Target, a YARHG domain-containing protein from Butyrivibrio: MTEADLMWLSAQELTYARNEIYARHGFIFKSDELNEYFGSKSWYYPNPEFDGTLYGIEKSNALFIKDYQEKYNLQYKPN

Starting nanobody: QVQLQESGGGLVQPGGSLRLSCAASGRTDSDYPMGWFRQAPGKGREFVASIGASELLTDYTDSVKGRFTISRDNAKNTMYLQMNNLKPEDTATYYCARKGRFSLSPREDALGHWGQGTQVTVSS

Co-folded model of the target and the binder:
Amino acid sequence: MTEADLMWLSAQELTYARNEIYARHGFIFKSDELNEYFGSKSWYYPNPEFDGTLYGIEKSNALFIKDYQEKYNLQYKPN
Amino acid sequence: QVQLQESGGGLVQPGGSLRLSCAASGRTDSDYPMGWFRQAPGKGREFVASIGASELLTDYTDSVKGRFTISRDNAKNTMYLQMNNLKPEDTATYYCARKGRFSLSPREDALGHWGQGTQVTVSS
Repeated sequence: MTEADLMWLSAQELTYARNEIYARHGFIFKSDELNEYFGSKSWYYPNPEFDGTLYGIEKSNALFIKDYQEKYNLQYKPN
Repeated sequence: QVQLQESGGGLVQPGGSLRLSCAASGRTDSDYPMGWFRQAPGKGREFVASIGASELLTDYTDSVKGRFTISRDNAKNTMYLQMNNLKPEDTATYYCARKGRFSLSPREDALGHWGQGTQVTVSS
């Protein structure tokens, strides 16, 4: 993953892209906004056993997006 | 919907400068990425410069790097292109573009709003 991959995303879109990594493991969000968005996806299956721990490339990609958002002040707080 | 209007084009001698503006109106309540593209007669449209949601996120095609500076003023919903040391090969119609909708997809598929263009002519 590179900054070029993220250049065309807004702060909101970056937050959604980062959280999609968790959602694909069935993460259950505290945010109503994120639950509504990911809950509408045919690939989303809530998994109460998933504690949010990422490994390998998924962890690296989530951290890259988070660090990118911090570097460029692109935080977005979902409801 | 978003509407984009370019201005600032004109005729200039080689080595001269111009500043293009792209004013956005309509639904401008998000700081989506924007960019400048250009098209010379008989050629395809080519990327010139882009600016992200953050003004620090800039990219340039190699032929303009060091000569052109992209910037934005989100309070005025306006993007700018400062063009210095202009060359005849910079002659083209310049278009501004903006991401049109929420999408996690790659760049070009997301550019849904385009201006009508402003002419830049660099001639001795």

The site is mostly helical. Target Trp8 meets all three CDRs, target Glu13 forms a salt bridge with binder Lys99, CDR3 lies against target Tyr16 and Tyr37, and CDR2 covers target Tyr68 and Tyr72. Numbering is sequential along each chain, and all swaps are in the binder. Every structure and binding change here is a computational prediction, not an observation.

The first step pairs p.Phe102Tyr with p.Arg107Met. Phe102 rests against target Gln12, Glu13, Tyr16 and Tyr37, while Arg107 grazes target Ala4 and Trp8. The modelled interface deteriorates, leaving no reliable pose. Perhaps the added hydroxyl fits poorly.

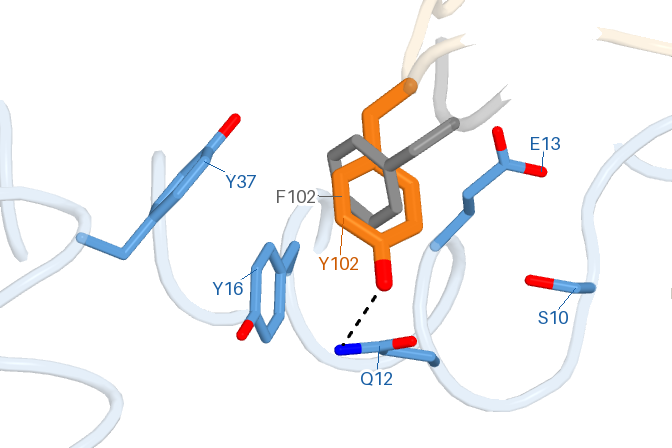
Here p.Phe102Tyr appears with the old side chain gray, the new one orange, and target residues including Tyr16 and Tyr37 blue. The close-ups each come from a single predicted structure, whose polar contacts are dashed; the text goes by what most predictions agree on, which may be fewer bonds.

Again from the start, p.Phe102Tyr comes with p.Met34Arg, at a residue that brushes target Trp8. The predicted effect is negative. No pose is dependable, and suspicion falls on the shared tyrosine, though it is never tested alone.

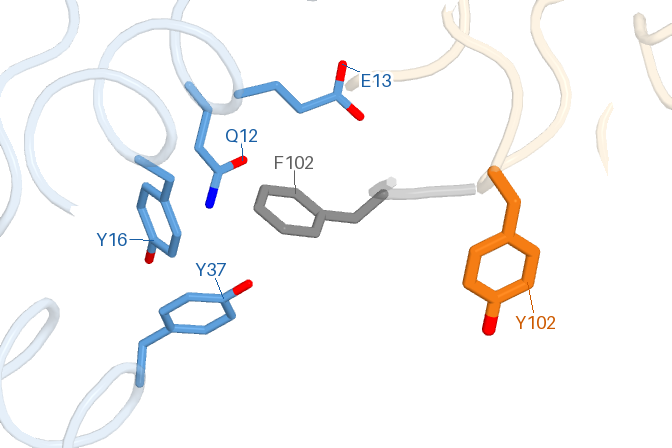
The p.Phe102Tyr swap is overlaid on the earlier pose, beside target Gln12 and Tyr16.

At the same positions, p.Met34Ala and p.Phe102Ser shrink both side chains. This variant underperforms in silico and cannot be placed confidently. Serine may cover too little of the target's tyrosines.

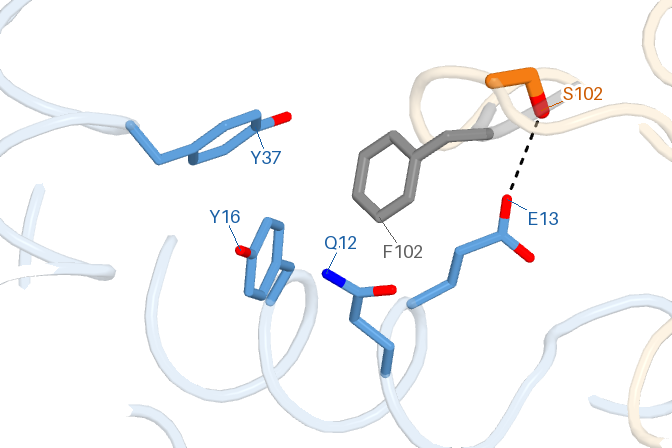
Target Tyr16 and Tyr37 are drawn with p.Phe102Ser.

Next come p.Gly35His, p.Leu57Ile and p.Phe102Leu. Gly35 scarcely reaches target Trp8, Leu57 contacts target Tyr68 and Tyr72, and Phe102 occupies the target's Tyr16 patch. The modelled interface improves greatly, making this the current lead. His35 now presses on target Trp8, Ile57 adds target Met7, and Leu102 keeps phenylalanine's partners. Binder Pro33 gains target Ser10, while binder Ser50 loses its packing on target Trp8. Fuller coverage of nonpolar surface is a plausible cause, but no single swap can be credited.

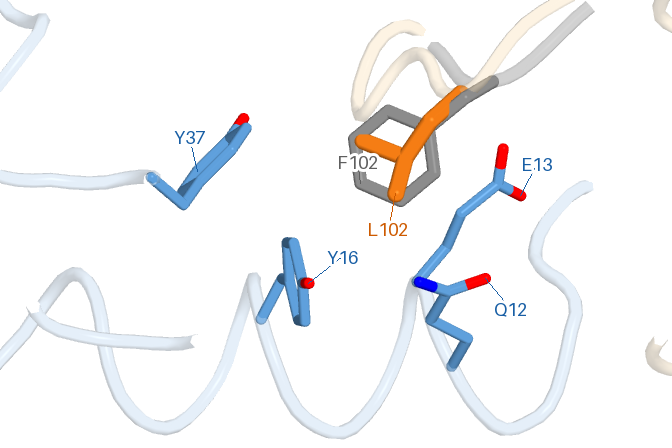
The p.Phe102Leu swap sits among target Gln12, Glu13, Tyr16 and Tyr37.

On that background, p.Ser54Glu and p.Ile57Thr alter CDR2 residues that both touch target Tyr72. The predicted effect is strongly negative, with no trustworthy pose. Added charge and a smaller, more polar side chain may suit this hydrophobic patch poorly.

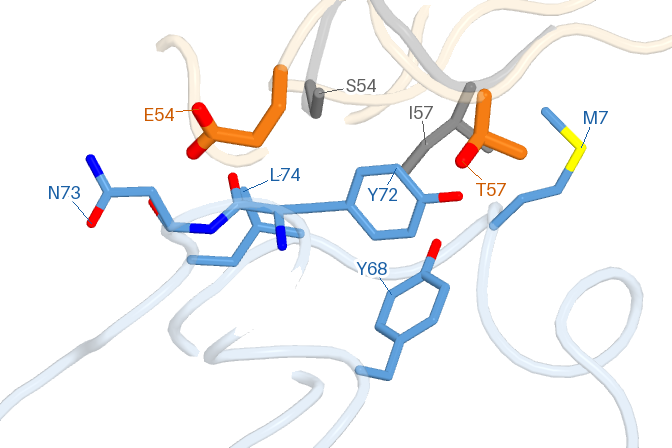
Overlaid on the earlier pose, p.Ser54Glu and p.Ile57Thr appear with target Met7, Tyr68 and Tyr72.

Another step combines p.His35Gly, p.Lys99Arg and p.Glu108Ala. His35 lies against target Trp8, Glu108 skims it, and Lys99 hydrogen-bonds to its backbone while pairing with target Glu13. The variant badly underperforms in silico. Its placement is uncertain, but glycine presumably gives up ring packing, and arginine may not reproduce lysine's geometry.

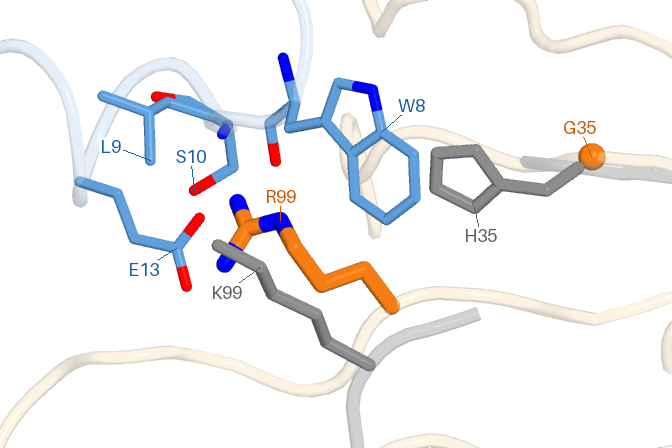
Target Trp8 and Glu13 accompany p.Lys99Arg and p.His35Gly, overlaid on the earlier pose.

With p.Ser54Asn and p.Leu56Lys, two neighbours of target Tyr72 change. The modelled interface deteriorates sharply. Asn54 still meets that ring, but Lys56 finds no stable partner, suggesting that leucine's nonpolar contact matters.

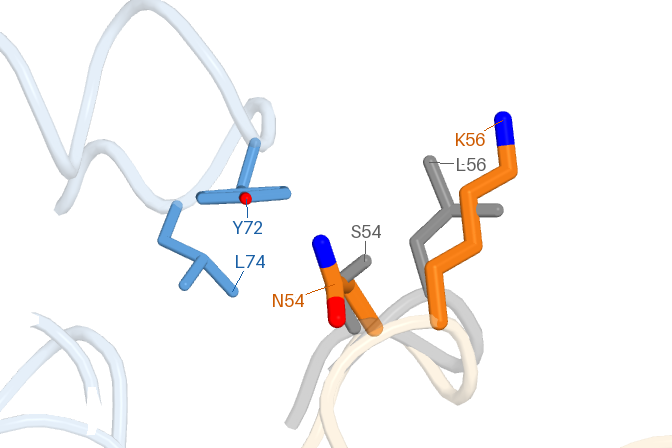
Both p.Ser54Asn and p.Leu56Lys are shown with target Tyr72 and Leu74.

In CDR3, p.Ser103His and p.Arg107Val replace a serine whose backbone hydrogen-bonds to target Glu13 and an arginine grazing target Trp8. A large negative effect is predicted, and no clear pose emerges. Histidine's bulk or valine's branching could distort the loop.

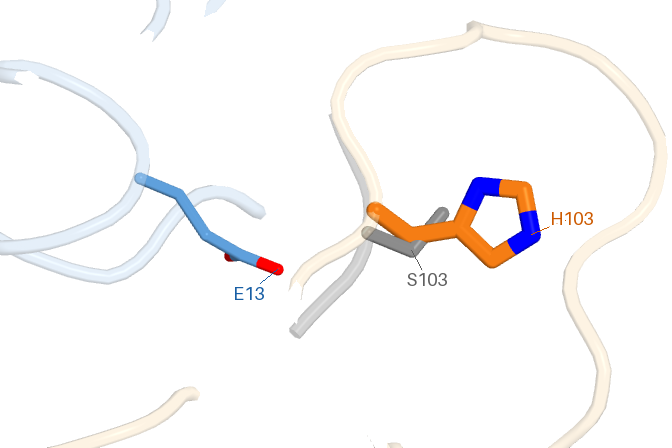
The p.Ser103His swap is drawn beside target Glu13.

The swaps p.Ile57Lys and p.Leu104Met affect separate patches: Ile57 covers target Met7, Tyr68 and Tyr72, and Leu104 covers target Glu13, Tyr16 and Ala17. In silico, the pair heavily underperforms the current lead, without a settled pose. Burying lysine's charge could be costly, as could methionine's flexibility.

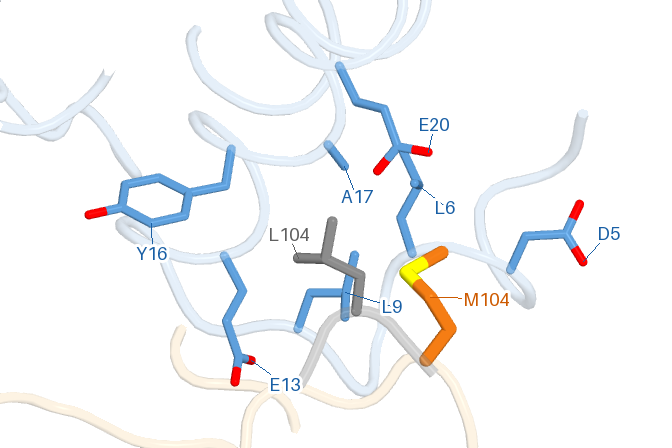
An overlay on the earlier pose shows p.Leu104Met with target Glu13, Tyr16 and Ala17.

Then p.Ser54Tyr enlarges a contact with target Tyr72, while p.Leu102Ser trims one with the target's Tyr16 patch. The modelled interface deteriorates markedly, and the pose is unresolved. Both variants with serine at 102 fare poorly, consistent with a need for nonpolar bulk there.

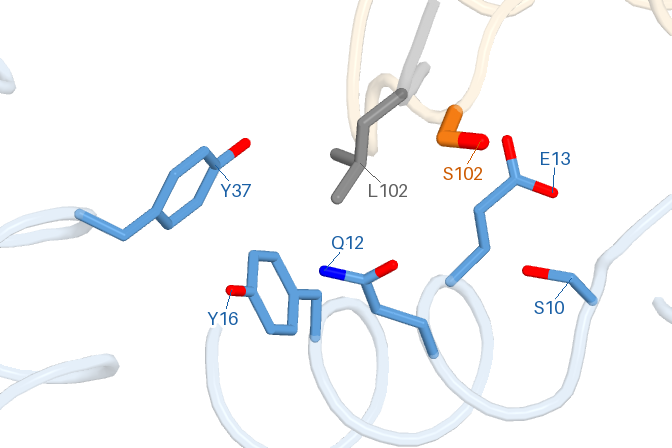
Target Gln12, Tyr16 and Tyr37 frame p.Leu102Ser.

The next step joins p.Tyr32Gln and p.Arg107Gly. Tyr32 leans on target Ser10 and Glu13, and Arg107 only brushes target Trp8. The predicted effect is positive, and both swaps enter the current lead. Gln32 hydrogen-bonds to target Glu13, binder Asp31 gains a hydrogen bond to the backbone of target Ala11, and Gly107 stays peripheral. An amide donor may suit the carboxylate better than ring packing does, although glycine could also relax CDR3.

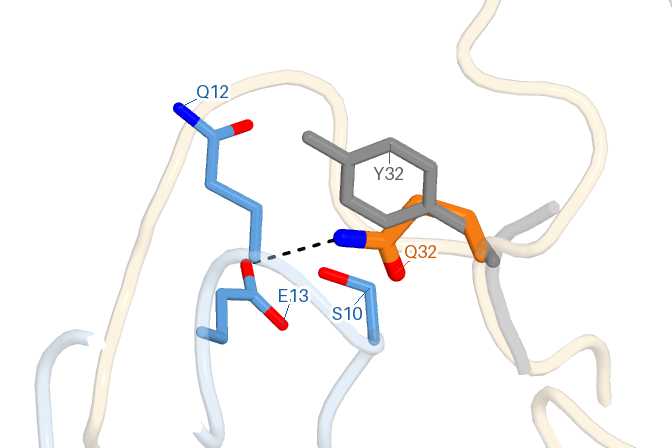
The p.Tyr32Gln swap appears with target Ser10, Gln12 and Glu13.

Now p.His35Gly removes the ring against target Trp8, and p.Leu102Ile moves a branch point beside target Tyr16 and Tyr37. This design severely underperforms in silico and lacks a reliable pose. Both returns to Gly35 go badly, which points toward histidine's packing, though isoleucine may also fit poorly.

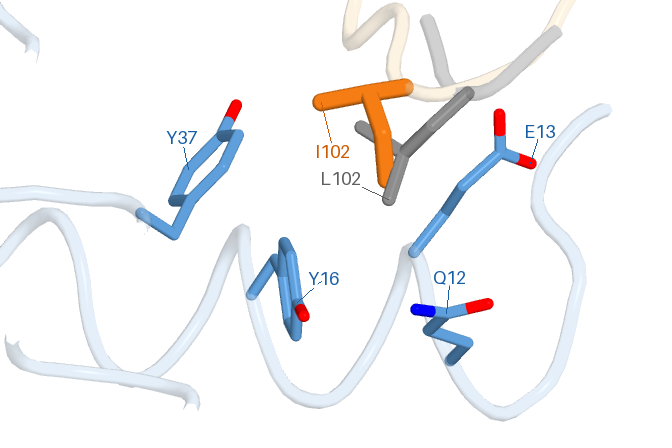
Target Tyr16 and Tyr37 are shown around p.Leu102Ile.

Together, p.Pro33Val and p.Lys99Leu replace a proline spanning target Trp8, Leu9 and Ser10 and the lysine linking target Trp8 and Glu13. The predicted effect is very negative. No pose is convincing, but leucine can supply neither of lysine's polar interactions, a likely part of the cost.

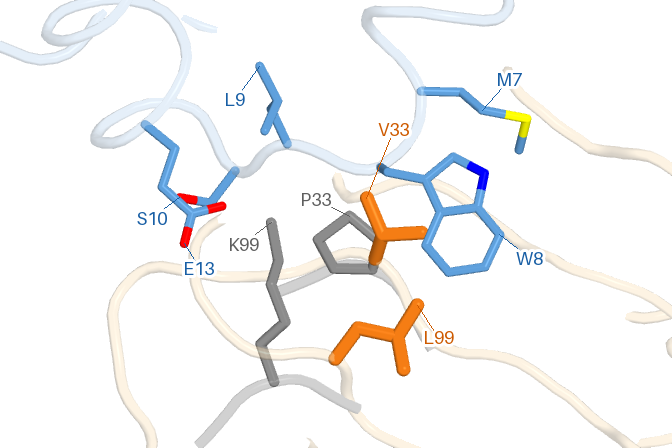
Laid onto the earlier pose, p.Pro33Val and p.Lys99Leu appear with target Trp8, Ser10 and Glu13.

In p.Ser50Glu, p.Leu104Met and p.Leu111Met, the original serine skims target Met7 and Trp8, Leu104 meets the target helix around Tyr16, and Leu111 rests on target Trp8. The modelled interface deteriorates steeply, with no secure placement. Glutamate may crowd a nonpolar surface, or the methionines may fit less snugly.

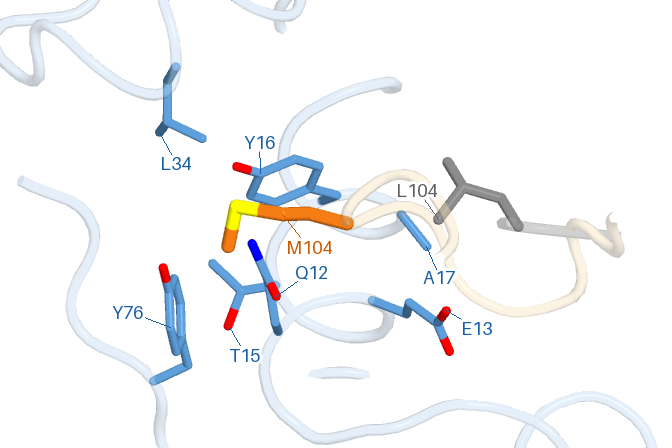
Target Glu13, Tyr16 and Ala17 accompany p.Leu104Met, overlaid on the earlier pose.

The swaps p.Pro106Leu and p.Glu108Arg change a proline that hardly reaches target Asp5 and Trp8 and a glutamate now lying against that tryptophan. The variant outperforms the current lead in silico and replaces it. Leu106 covers target Asp5, Trp8 and Leu9, while Arg108 only grazes the tryptophan. Binder Ala53 gains target Ser10, and binder Leu102 loses target Glu13. Leucine's longer reach probably helps, though the charge reversal may also suit this acidic target.

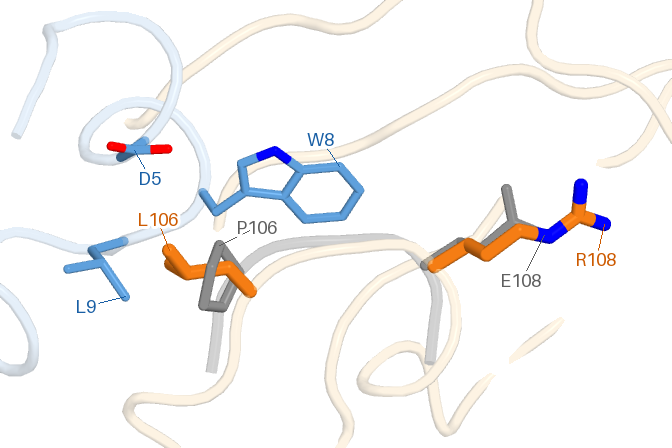
Both p.Pro106Leu and p.Glu108Arg are drawn with target Asp5, Trp8 and Leu9.

Next, p.Pro33Tyr and p.Asp59Ile alter the proline over target Trp8, Leu9 and Ser10 and an aspartate against target Met7. The prediction is strongly negative and the pose doubtful. As with valine, losing proline's compact, rigid ring may disturb CDR1.

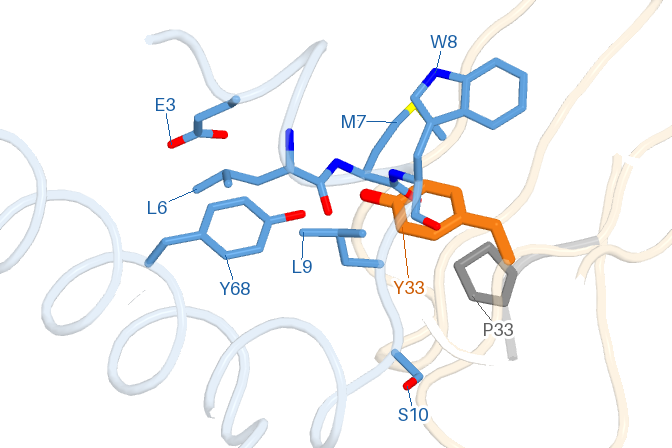
Superposed on the earlier pose, p.Pro33Tyr appears with target Trp8, Leu9 and Ser10.

A further step brings p.Asp31His, p.Ser105Val and p.Leu106Asn. Asp31 touches target Ser10 and bonds to the target's Ala11 backbone, Ser105 skims target Leu9, and Leu106 covers target Asp5, Trp8 and Leu9. The modelled interface deteriorates. His31 loses the hydrogen bond, and Val105 has no steady partner. Asn106 keeps target Trp8 and bonds to the target's Asp5 backbone but drops target Leu9, while binder Leu102 regains target Glu13. The gains apparently fail to offset the losses.

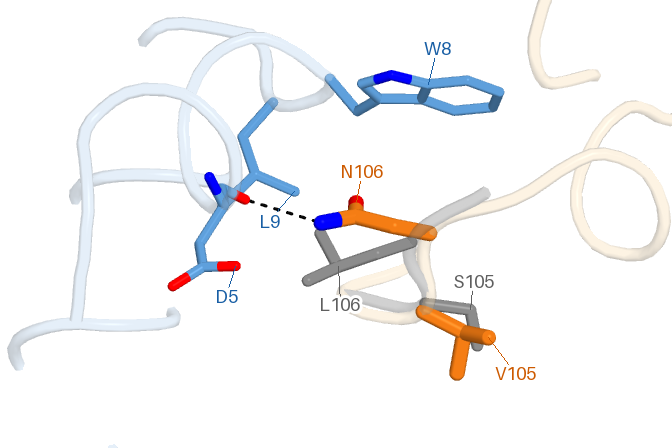
Target Asp5, Trp8 and Leu9 appear with p.Leu106Asn and p.Ser105Val.

The best design, far ahead of the start in silico, carries p.Tyr32Gln, p.Gly35His, p.Leu57Ile, p.Phe102Leu, p.Pro106Leu, p.Arg107Gly and p.Glu108Arg: QVQLQESGGGLVQPGGSLRLSCAASGRTDSDQPMHWFRQAPGKGREFVASIGASELITDYTDSVKGRFTISRDNAKNTMYLQMNNLKPEDTATYYCARKGRLSLSLGRDALGHWGQGTQVTVSS

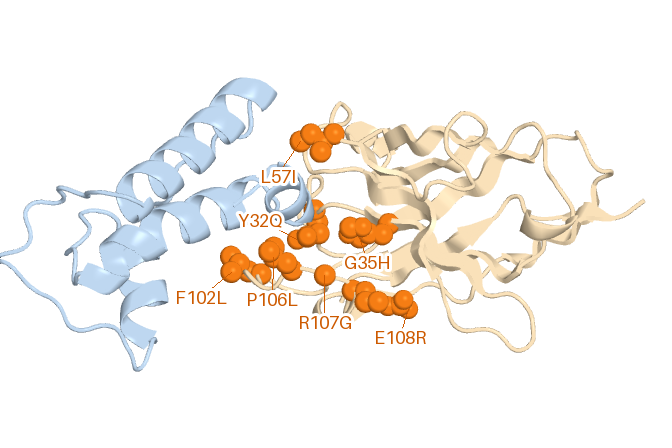
The whole final complex has the target pale blue, the binder pale orange, and side chains changed from the start as orange spheres.

The predictions favor enclosing target Trp8 with compact rings and aliphatic side chains, here binder Pro33, His35, Leu106 and Leu111. They also favor nonpolar cover on either side: binder Leu56 and Ile57 at the target's Tyr72 patch, and binder Leu102 and Leu104 around target Tyr16. Target Glu13 is best served by the binder's Lys99 charge, Gln32 amide and Ser103 backbone, with binder Asp31 bonding to target Ala11 nearby. Because swaps always come in groups, individual preferences remain inferences. They argue against charged or polar replacements at binder 56 and 57, serine or tyrosine at 102, methionine at 104, and giving up Pro33, His35 or Lys99.